Reshaping an antibody interface with CXCL13

The starting design is an antibody Fv whose VH and VL domains both rest against human C-X-C motif chemokine 13 (CXCL13). Every structure and binding outcome described here is a computer prediction, not a measurement.

Target: VLEVYYTSLRCRCVQESSVFIPRRFIDRIQILPRGNGCPRKEIIVWKKNKSIVCVDPQAEWIQRMMEVLRKRSSSTLPVPVFKRKIP

Starting design: VH: QVQLVQSGAEVKKPGASVKVSCKGSGYNFAGDYLHWVRQAPGQRLEWIGEILPMNRKTRYNQKFKGRVTLTVDISASTAYMELSSLRSEDTAVYYCARDRDGSIGMAIWGQGTLVTVSS VL: DVVMTQSPLSLPVTPGEPASISCRSSQSLVDDWGNNTVNWYLQKPGQSPQLLIYGATYRFSGVPDRFSGSGSGTDFTLKISRVEAEDVGVYYCMQSLEPPLTFGQGTKVEIK

Predicted structure:
Amino acid sequence: VLEVYYTSLRCRCVQESSVFIPRRFIDRIQILPRGNGCPRKEIIVWKKNKSIVCVDPQAEWIQRMMEVLRKRSSSTLPVPVFKRKIP
Amino acid sequence: QVQLVQSGAEVKKPGASVKVSCKGSGYNFAGDYLHWVRQAPGQRLEWIGEILPMNRKTRYNQKFKGRVTLTVDISASTAYMELSSLRSEDTAVYYCARDRDGSIGMAIWGQGTLVTVSS
Amino acid sequence: DVVMTQSPLSLPVTPGEPASISCRSSQSLVDDWGNNTVNWYLQKPGQSPQLLIYGATYRFSGVPDRFSGSGSGTDFTLKISRVEAEDVGVYYCMQSLEPPLTFGQGTKVEIK
């Protein structure tokens, strides 16, 4: 008997928000590329009030932020971006 | 519904101090910045300062340097603004206003507290 | 301090017609990520200010879609596509890029 083999999705985000979060409220941004069982990019925002929110990578403000980070990634970035181990 | 309820009107003499309270309900009080803004009669809104209750960090408009103190009592979900060395030009309606969910600045406002400074 | 300058300061309107309010800042209000840091408020007679628009273009929850914001850099506009009687009051722009947070002079919108 052949069993169909499937893998569980291991994405960290259940829901994503497109609500704009101004830069001054943000402590850190974690960008998780595709992989490790998640087929999509995930963007996780750590707010200064210690709350954590998953944001829609397609939101206009996120795309604008990502473009700025890409252009300035080398030498003058003021914004900490970090990777977190997936538990 | 989220509410910010402020203390009642005050009448003060020049040189005195006033302490206005702002009680929050229906949201994570500790996690949203609380701002204080005043409006003298017929004038524009003027930002006084802000406090984040969870760590009590403050920023003040330098115009009020040394005269304003922002504090909170987290267990009572209440913020306080104290303004000292009052002058007649401090006569205004004082508002508290909170951010919403740590992302939308000064989104929810209290009803205002009239402070009158007169000889 | 960043100076916010509104025009006009008084805006008599006929219900059903559009209204437009301008706000200009003394310096760019674009943050490090290319987003504008401008809010618009309405203060109805005898009431506290209420938020209409944040981030120059985003409507706050519950705000009717006849309100829209636009602009970038130093020039910002609030538009009301069809003014209603309940829209009377004083409109303020506010910048939140540089402390102290500063407001415009206000634009009094009233029915003609």

Numbering runs sequentially along each chain. Antibody residues are marked VH or VL, and unmarked residues belong to the target.

VL W33 lies against R23, I26, I29, M65 and V79. VL N35, VL Y54 and VL Y58 gather around F20, and VL N35 also hydrogen-bonds to R64. VH G31 and VH D101 make backbone hydrogen bonds to N49 and K47, respectively, while VH M54 meets N49, VH D99 meets F25 and VH S103 meets I21. Each mutant is built on and compared with the best design so far, the incumbent.

The first mutant, VH G102L/VL N36I, underperforms in silico. The glycine only grazes F25, K47 and N49, and the asparagine brushes F20. With larger hydrophobic groups there, the antibody has no reliable placement, and neither swap can be blamed alone.

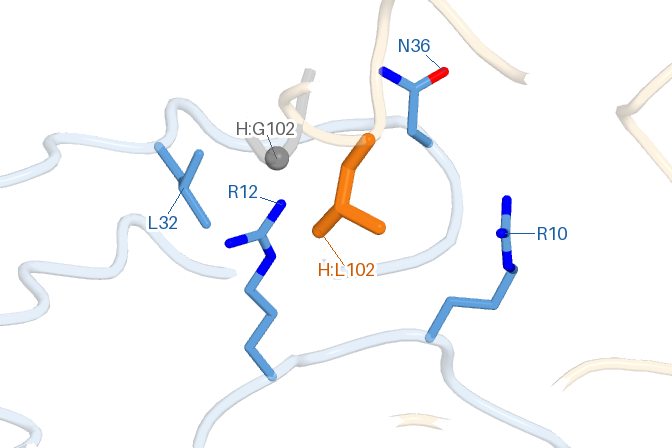
VH G102L near target R10, R12, L32 and N36, with the old binder overlaid on the new pose (old side chain gray, new orange, target blue). The close-ups each come from a single predicted structure, whose polar contacts are dashed; only those that persist from model to model count as bonds in the text.

VL D31Y is predicted to diminish binding. The aspartate makes marginal contact with R23, so removing its charge may cost some attraction, but the mutant's pose is too uncertain to tell.

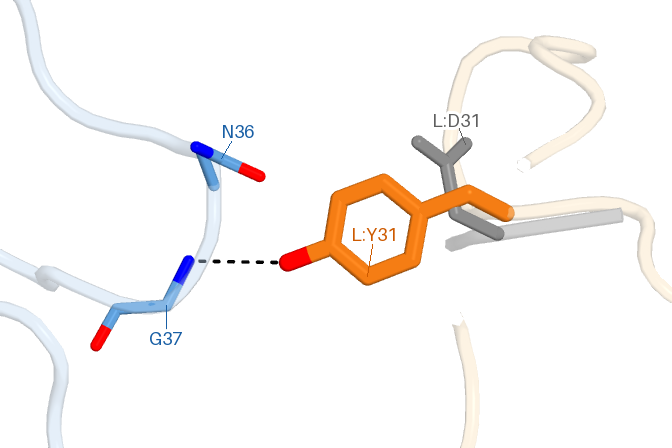
VL D31Y near target N36 and G37, with the old binder overlaid on the new pose.

VL T57D/VL S96Y is expected to be a weaker binder. The threonine has no consistent partner, and the serine just reaches R24. No dependable complex emerges to explain the result.

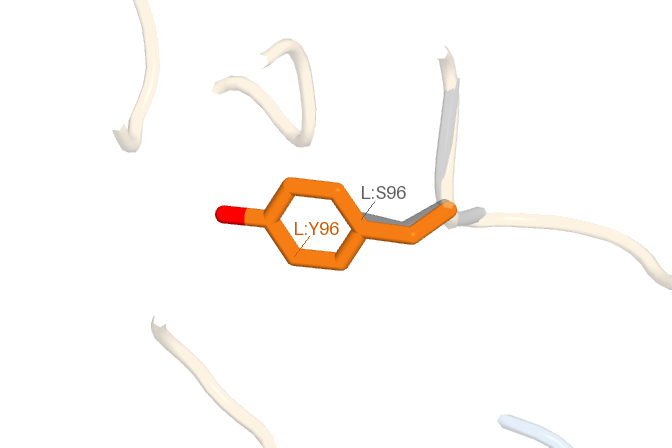
VL S96Y, with the old binder overlaid on the new pose and no target residue close enough to draw.

Pairing VH G31N/VL G34W is predicted to impair binding. VH G31 bonds to N49 through the backbone, and VL G34 skims R64 and V68. Glycine permits loop shapes that other residues resist, which may matter here, though the new contacts are unresolved.

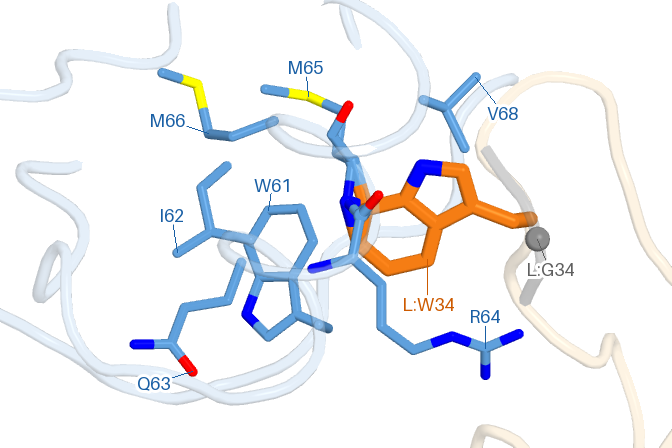
VL G34W beside target W61, R64, M65 and V68.

The triple mutant VH D99V/VL T37W/VL S96Y underperforms in silico. It replaces the aspartate lying against F25 and adds large rings at positions with little or no target contact. Its placement is too doubtful to reveal a cause.

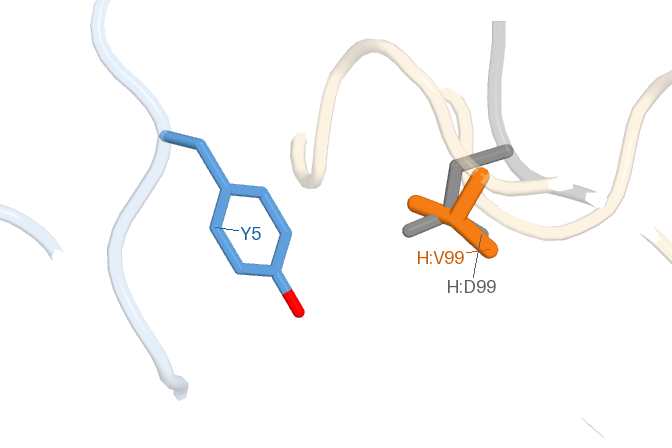
VH D99V near target Y5, with the old binder overlaid on the new pose.

With VH L52F/VL S96A/VL P99F, weaker binding is expected. The leucine and serine lightly touch K48 and R24, respectively, and the proline has no stable contact. The replacements yield no trustworthy pose, and the starting design remains the incumbent.

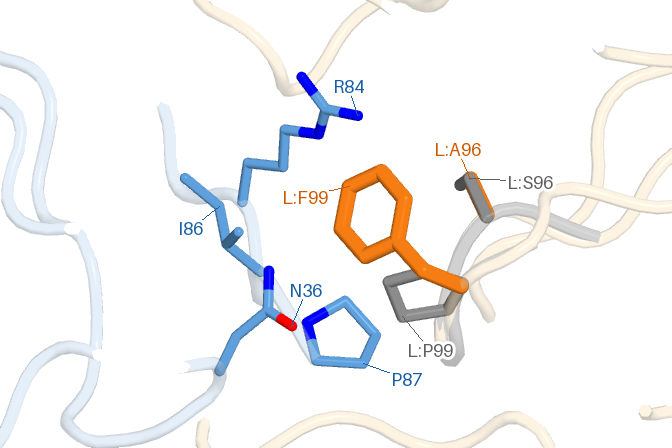
VL S96A/VL P99F near target N36, R84, I86 and P87, with the old binder overlaid on the new pose.

VL N35F is predicted to boost binding greatly. The asparagine's hydrogen bond to R64 disappears, but the ring keeps F20 and spreads across W61, R64 and M65 on the target's helix. This largely aromatic and nonpolar surface probably suits phenylalanine better than a small amide. Elsewhere, VH S103 gains a hydrogen bond to K47, VL D32 a salt bridge with R23, and VL G34 a backbone hydrogen bond to R64. This mutant becomes the incumbent.

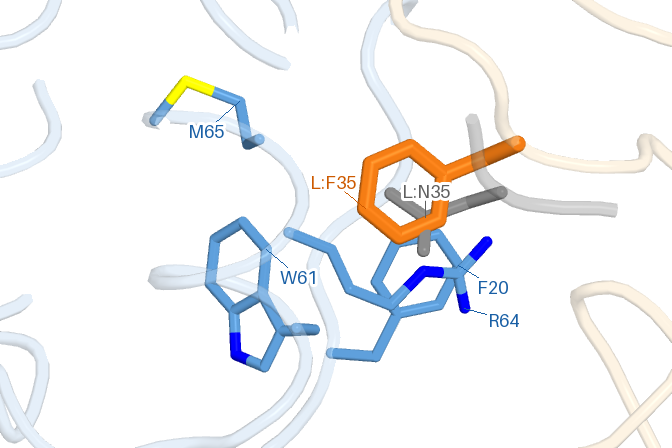
VL N35F among target F20, W61, R64 and M65.

VH M54L underperforms the new incumbent in silico. Methionine spans N49 and K50, whereas the shorter, branched leucine reaches only K50, and the VL G34 bond to R64 is lost. A new salt bridge from VH E50 to R24 and contact between VL W33 and F82 apparently fail to compensate.

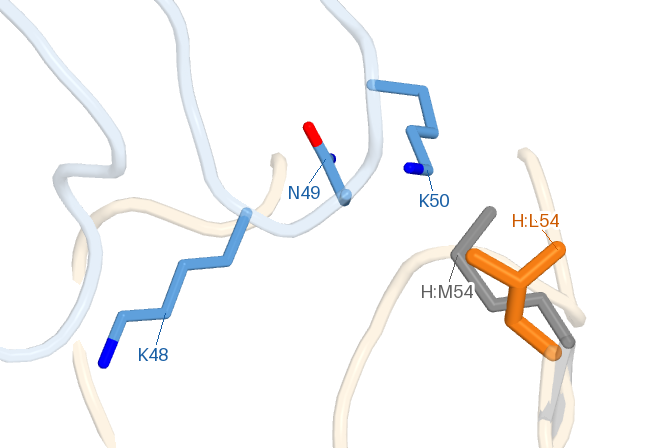
VH M54L beside target K48, N49 and K50.

VH A30T/VH M54L/VL F35N is expected to be a much weaker binder. The alanine has no regular target contact, and the mutant cannot be placed reliably. Losing the ring against F20 and the helix is a plausible contributor, though it is not isolated here.

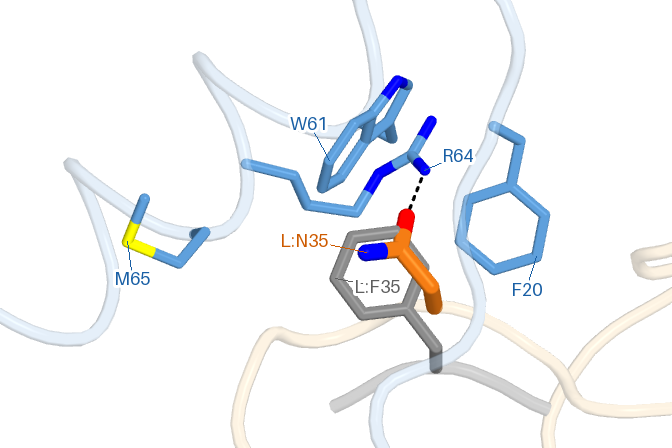
VL F35N with target F20, W61, R64 and M65.

VH D99G/VH G102L/VH G105Y is predicted to impair binding severely. All three original residues lie at or near F25, the glycines only loosely. Moving bulk and flexibility around may distort CDR-H3, but there is no credible pose to confirm it.

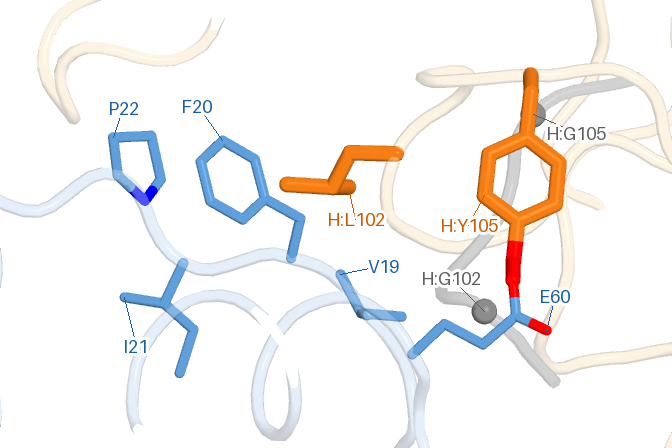
VH G102L/VH G105Y near target V19, F20, I21, P22 and E60, with the old binder overlaid on the new pose.

VH M54L/VL F35N underperforms by a wide margin in silico. The leucine hardly reaches N49 and K50. The asparagine recovers its bond to R64 but gives up W61 and M65, and the polar links that arrived with the ring vanish. Since VH M54L alone costs less, the VL swap probably deepens the loss.

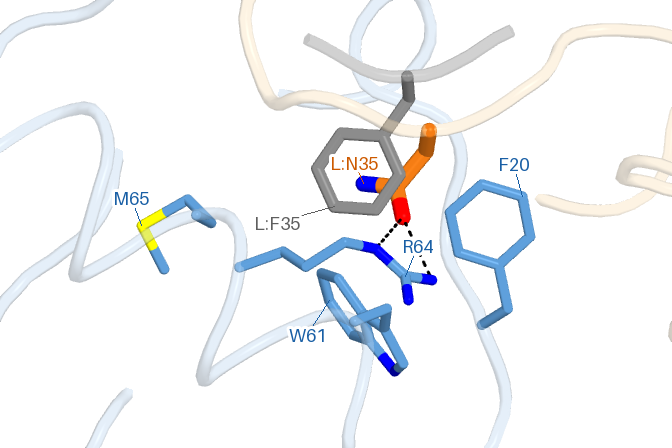
VL F35N facing target F20, W61, R64 and M65.

For VH L52F/VL F35N, the prediction is sharply diminished binding. VH L52 has no steady partner in the incumbent, while VL F35 covers F20 and the helix. Suspicion falls on removing that ring, although the uncertain pose leaves the cause open.

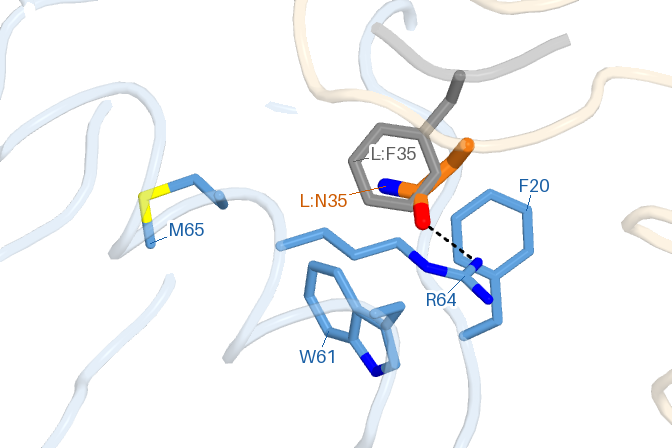
VL F35N alongside target F20, W61, R64 and M65.

VL Y58R is expected to make a far weaker binder. In the incumbent, the tyrosine lies against F20 and W61 and hydrogen-bonds to E60 and R64. Arginine's contacts cannot be established, but it lacks the ring and may bring unwelcome positive charge near R64.

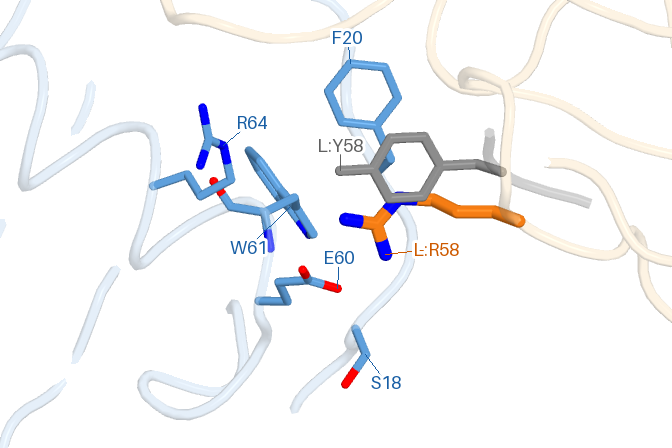
VL Y58R with target S18, F20, E60, W61 and R64.

The framework swap VL Y54L is predicted to diminish binding greatly. Leucine still touches F20 and P22 but cannot make tyrosine's hydrogen bond to the F20 backbone. The bonds from VH G31 to N49 and VH S103 to K47 also go, despite gains such as VH Y33 engaging K48. The tyrosine may help orient the whole antibody.

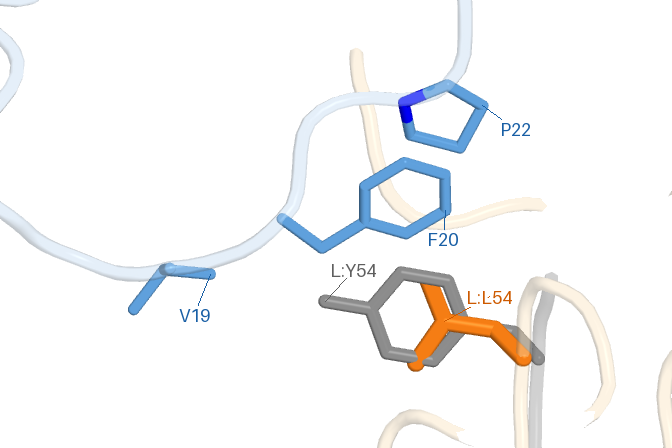
VL Y54L beside target V19, F20 and P22.

VH S103R underperforms badly in silico. Serine fits against I21 and hydrogen-bonds to K47. A long, positive side chain could crowd this spot and repel the lysine, although the model settles on no convincing arrangement.

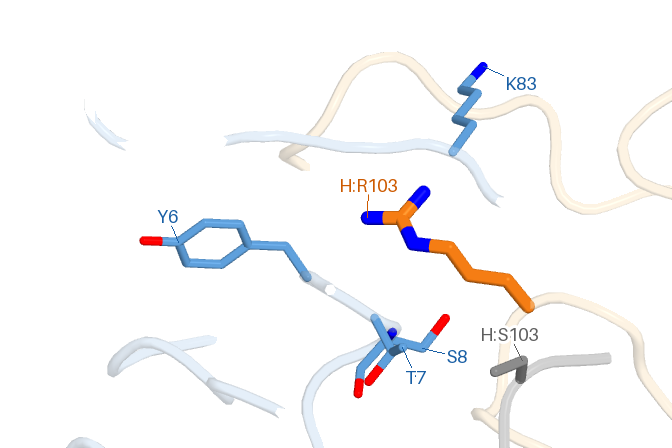
VH S103R near target Y6, T7, S8 and K83, with the old binder overlaid on the new pose.

VH L52F/VL S96D/VL L101F is predicted to improve binding. Three positions with little or no contact now take part: VH F52 rests on N49, VL D96 forms a salt bridge with R24, and VL F101 lies against the same arginine. An acid and an aromatic ring are both natural partners for arginine, though no single swap can take the credit. VH M54 loses N49 and VL G34 loses its bond to R64, but all three swaps enter the incumbent.

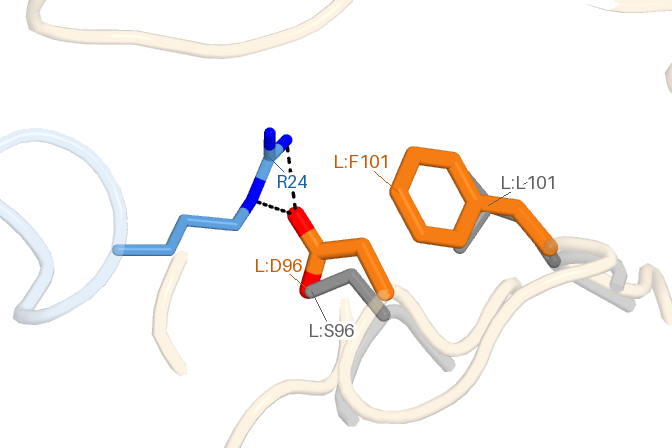
VL S96D/VL L101F around target R24.

VL F35L is expected to weaken binding substantially. Leucine retains F20, W61 and R64 but misses M65. Despite added contacts at R23 and R24, the VL D32 salt bridge and the hydrogen bonds from VH S103 and VL Y54 disappear. Hydrophobicity alone seems insufficient without the ring's reach.

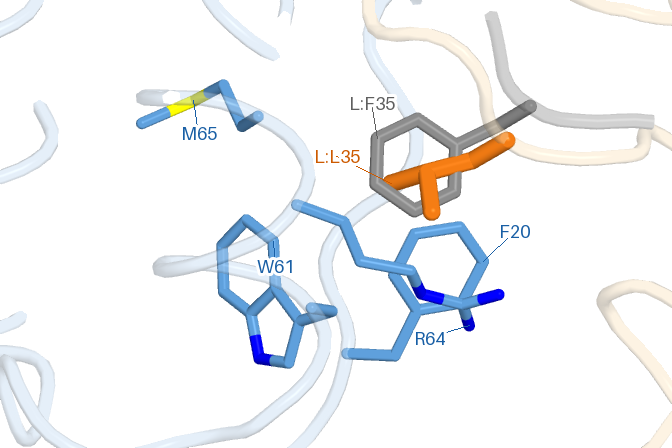
VL F35L among target F20, W61, R64 and M65.

VL W33F/VL F35N performs on a par with the incumbent in silico and is not adopted. VL N35 again gives up W61 and M65. VL F33 keeps R23 and M65 while trading I26, I29 and V79 for V68, L69 and P78. Other contacts shift both ways, with VH M54 regaining N49 and VL Y54 losing its bond to F20. The smaller ring at VL 33, or the added grip on R24, may cushion a reversion that earlier accompanied large losses.

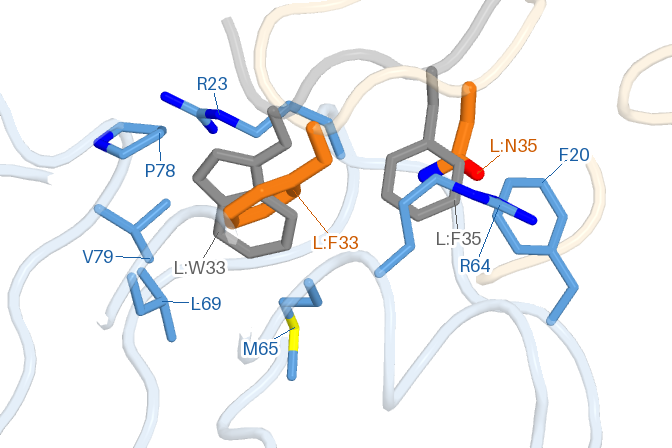
VL W33F/VL F35N with target F20, R23, R64, M65, L69, P78 and V79.

VH D101N/VL W33L is predicted to boost binding slightly. VH N101 keeps the backbone hydrogen bond to K47, which needs no side-chain charge. VL L33 retains R23, M65 and V79 and exchanges I26 and I29 for L69 and P78, suggesting that this nonpolar patch accommodates a smaller residue. The swaps' contributions cannot be separated, and both are kept.

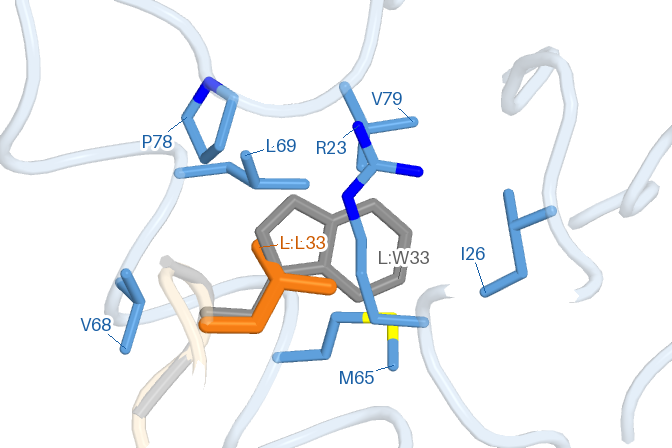
VL W33L with target R23, I26, M65, V68, L69, P78 and V79.

This last incumbent is the best design overall and is expected to be a far stronger binder than the start, with a confidently modelled interface. It carries VH L52F/VH D101N and VL W33L/VL N35F/VL S96D/VL L101F.

Final design: VH: QVQLVQSGAEVKKPGASVKVSCKGSGYNFAGDYLHWVRQAPGQRLEWIGEIFPMNRKTRYNQKFKGRVTLTVDISASTAYMELSSLRSEDTAVYYCARDRNGSIGMAIWGQGTLVTVSS VL: DVVMTQSPLSLPVTPGEPASISCRSSQSLVDDLGFNTVNWYLQKPGQSPQLLIYGATYRFSGVPDRFSGSGSGTDFTLKISRVEAEDVGVYYCMQDLEPPFTFGQGTKVEIK

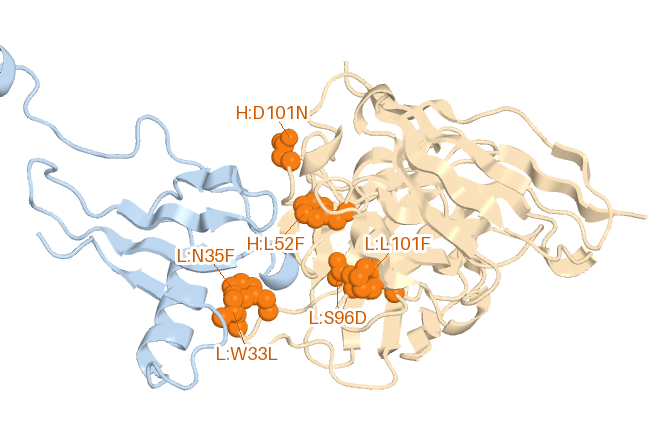
The final complex, with the target pale blue, the binder pale orange and side chains that differ from the start as orange spheres.

The predictions favor an aromatic cluster around target F20 and the neighboring helix. Phenylalanine at VL 35, reaching W61, R64 and M65, gives the clearest gain. Tyrosines at VL 54 and VL 58 combine packing with hydrogen bonds to the F20 backbone, E60 and R64. VL 33 suits a hydrophobic side chain against M65, L69, P78 and V79, and leucine is large enough.

The target's arginines are best met by acids, VL D32 for R23 and VL D96 for R24, with VL F101 alongside. Along K47 to K50, the favored arrangement keeps the backbone bonds of VH 31 and VH 101, a small polar serine at VH 103, and packing from VH F52 and VH M54.

The predictions discourage arginine at VL 58 or VH 103, leucine at VL 35, VL 54 or VH 54, and tyrosine at VL 31. Enlarging the loop glycines near the target also looks risky, although that evidence comes only from combined swaps with uncertain poses.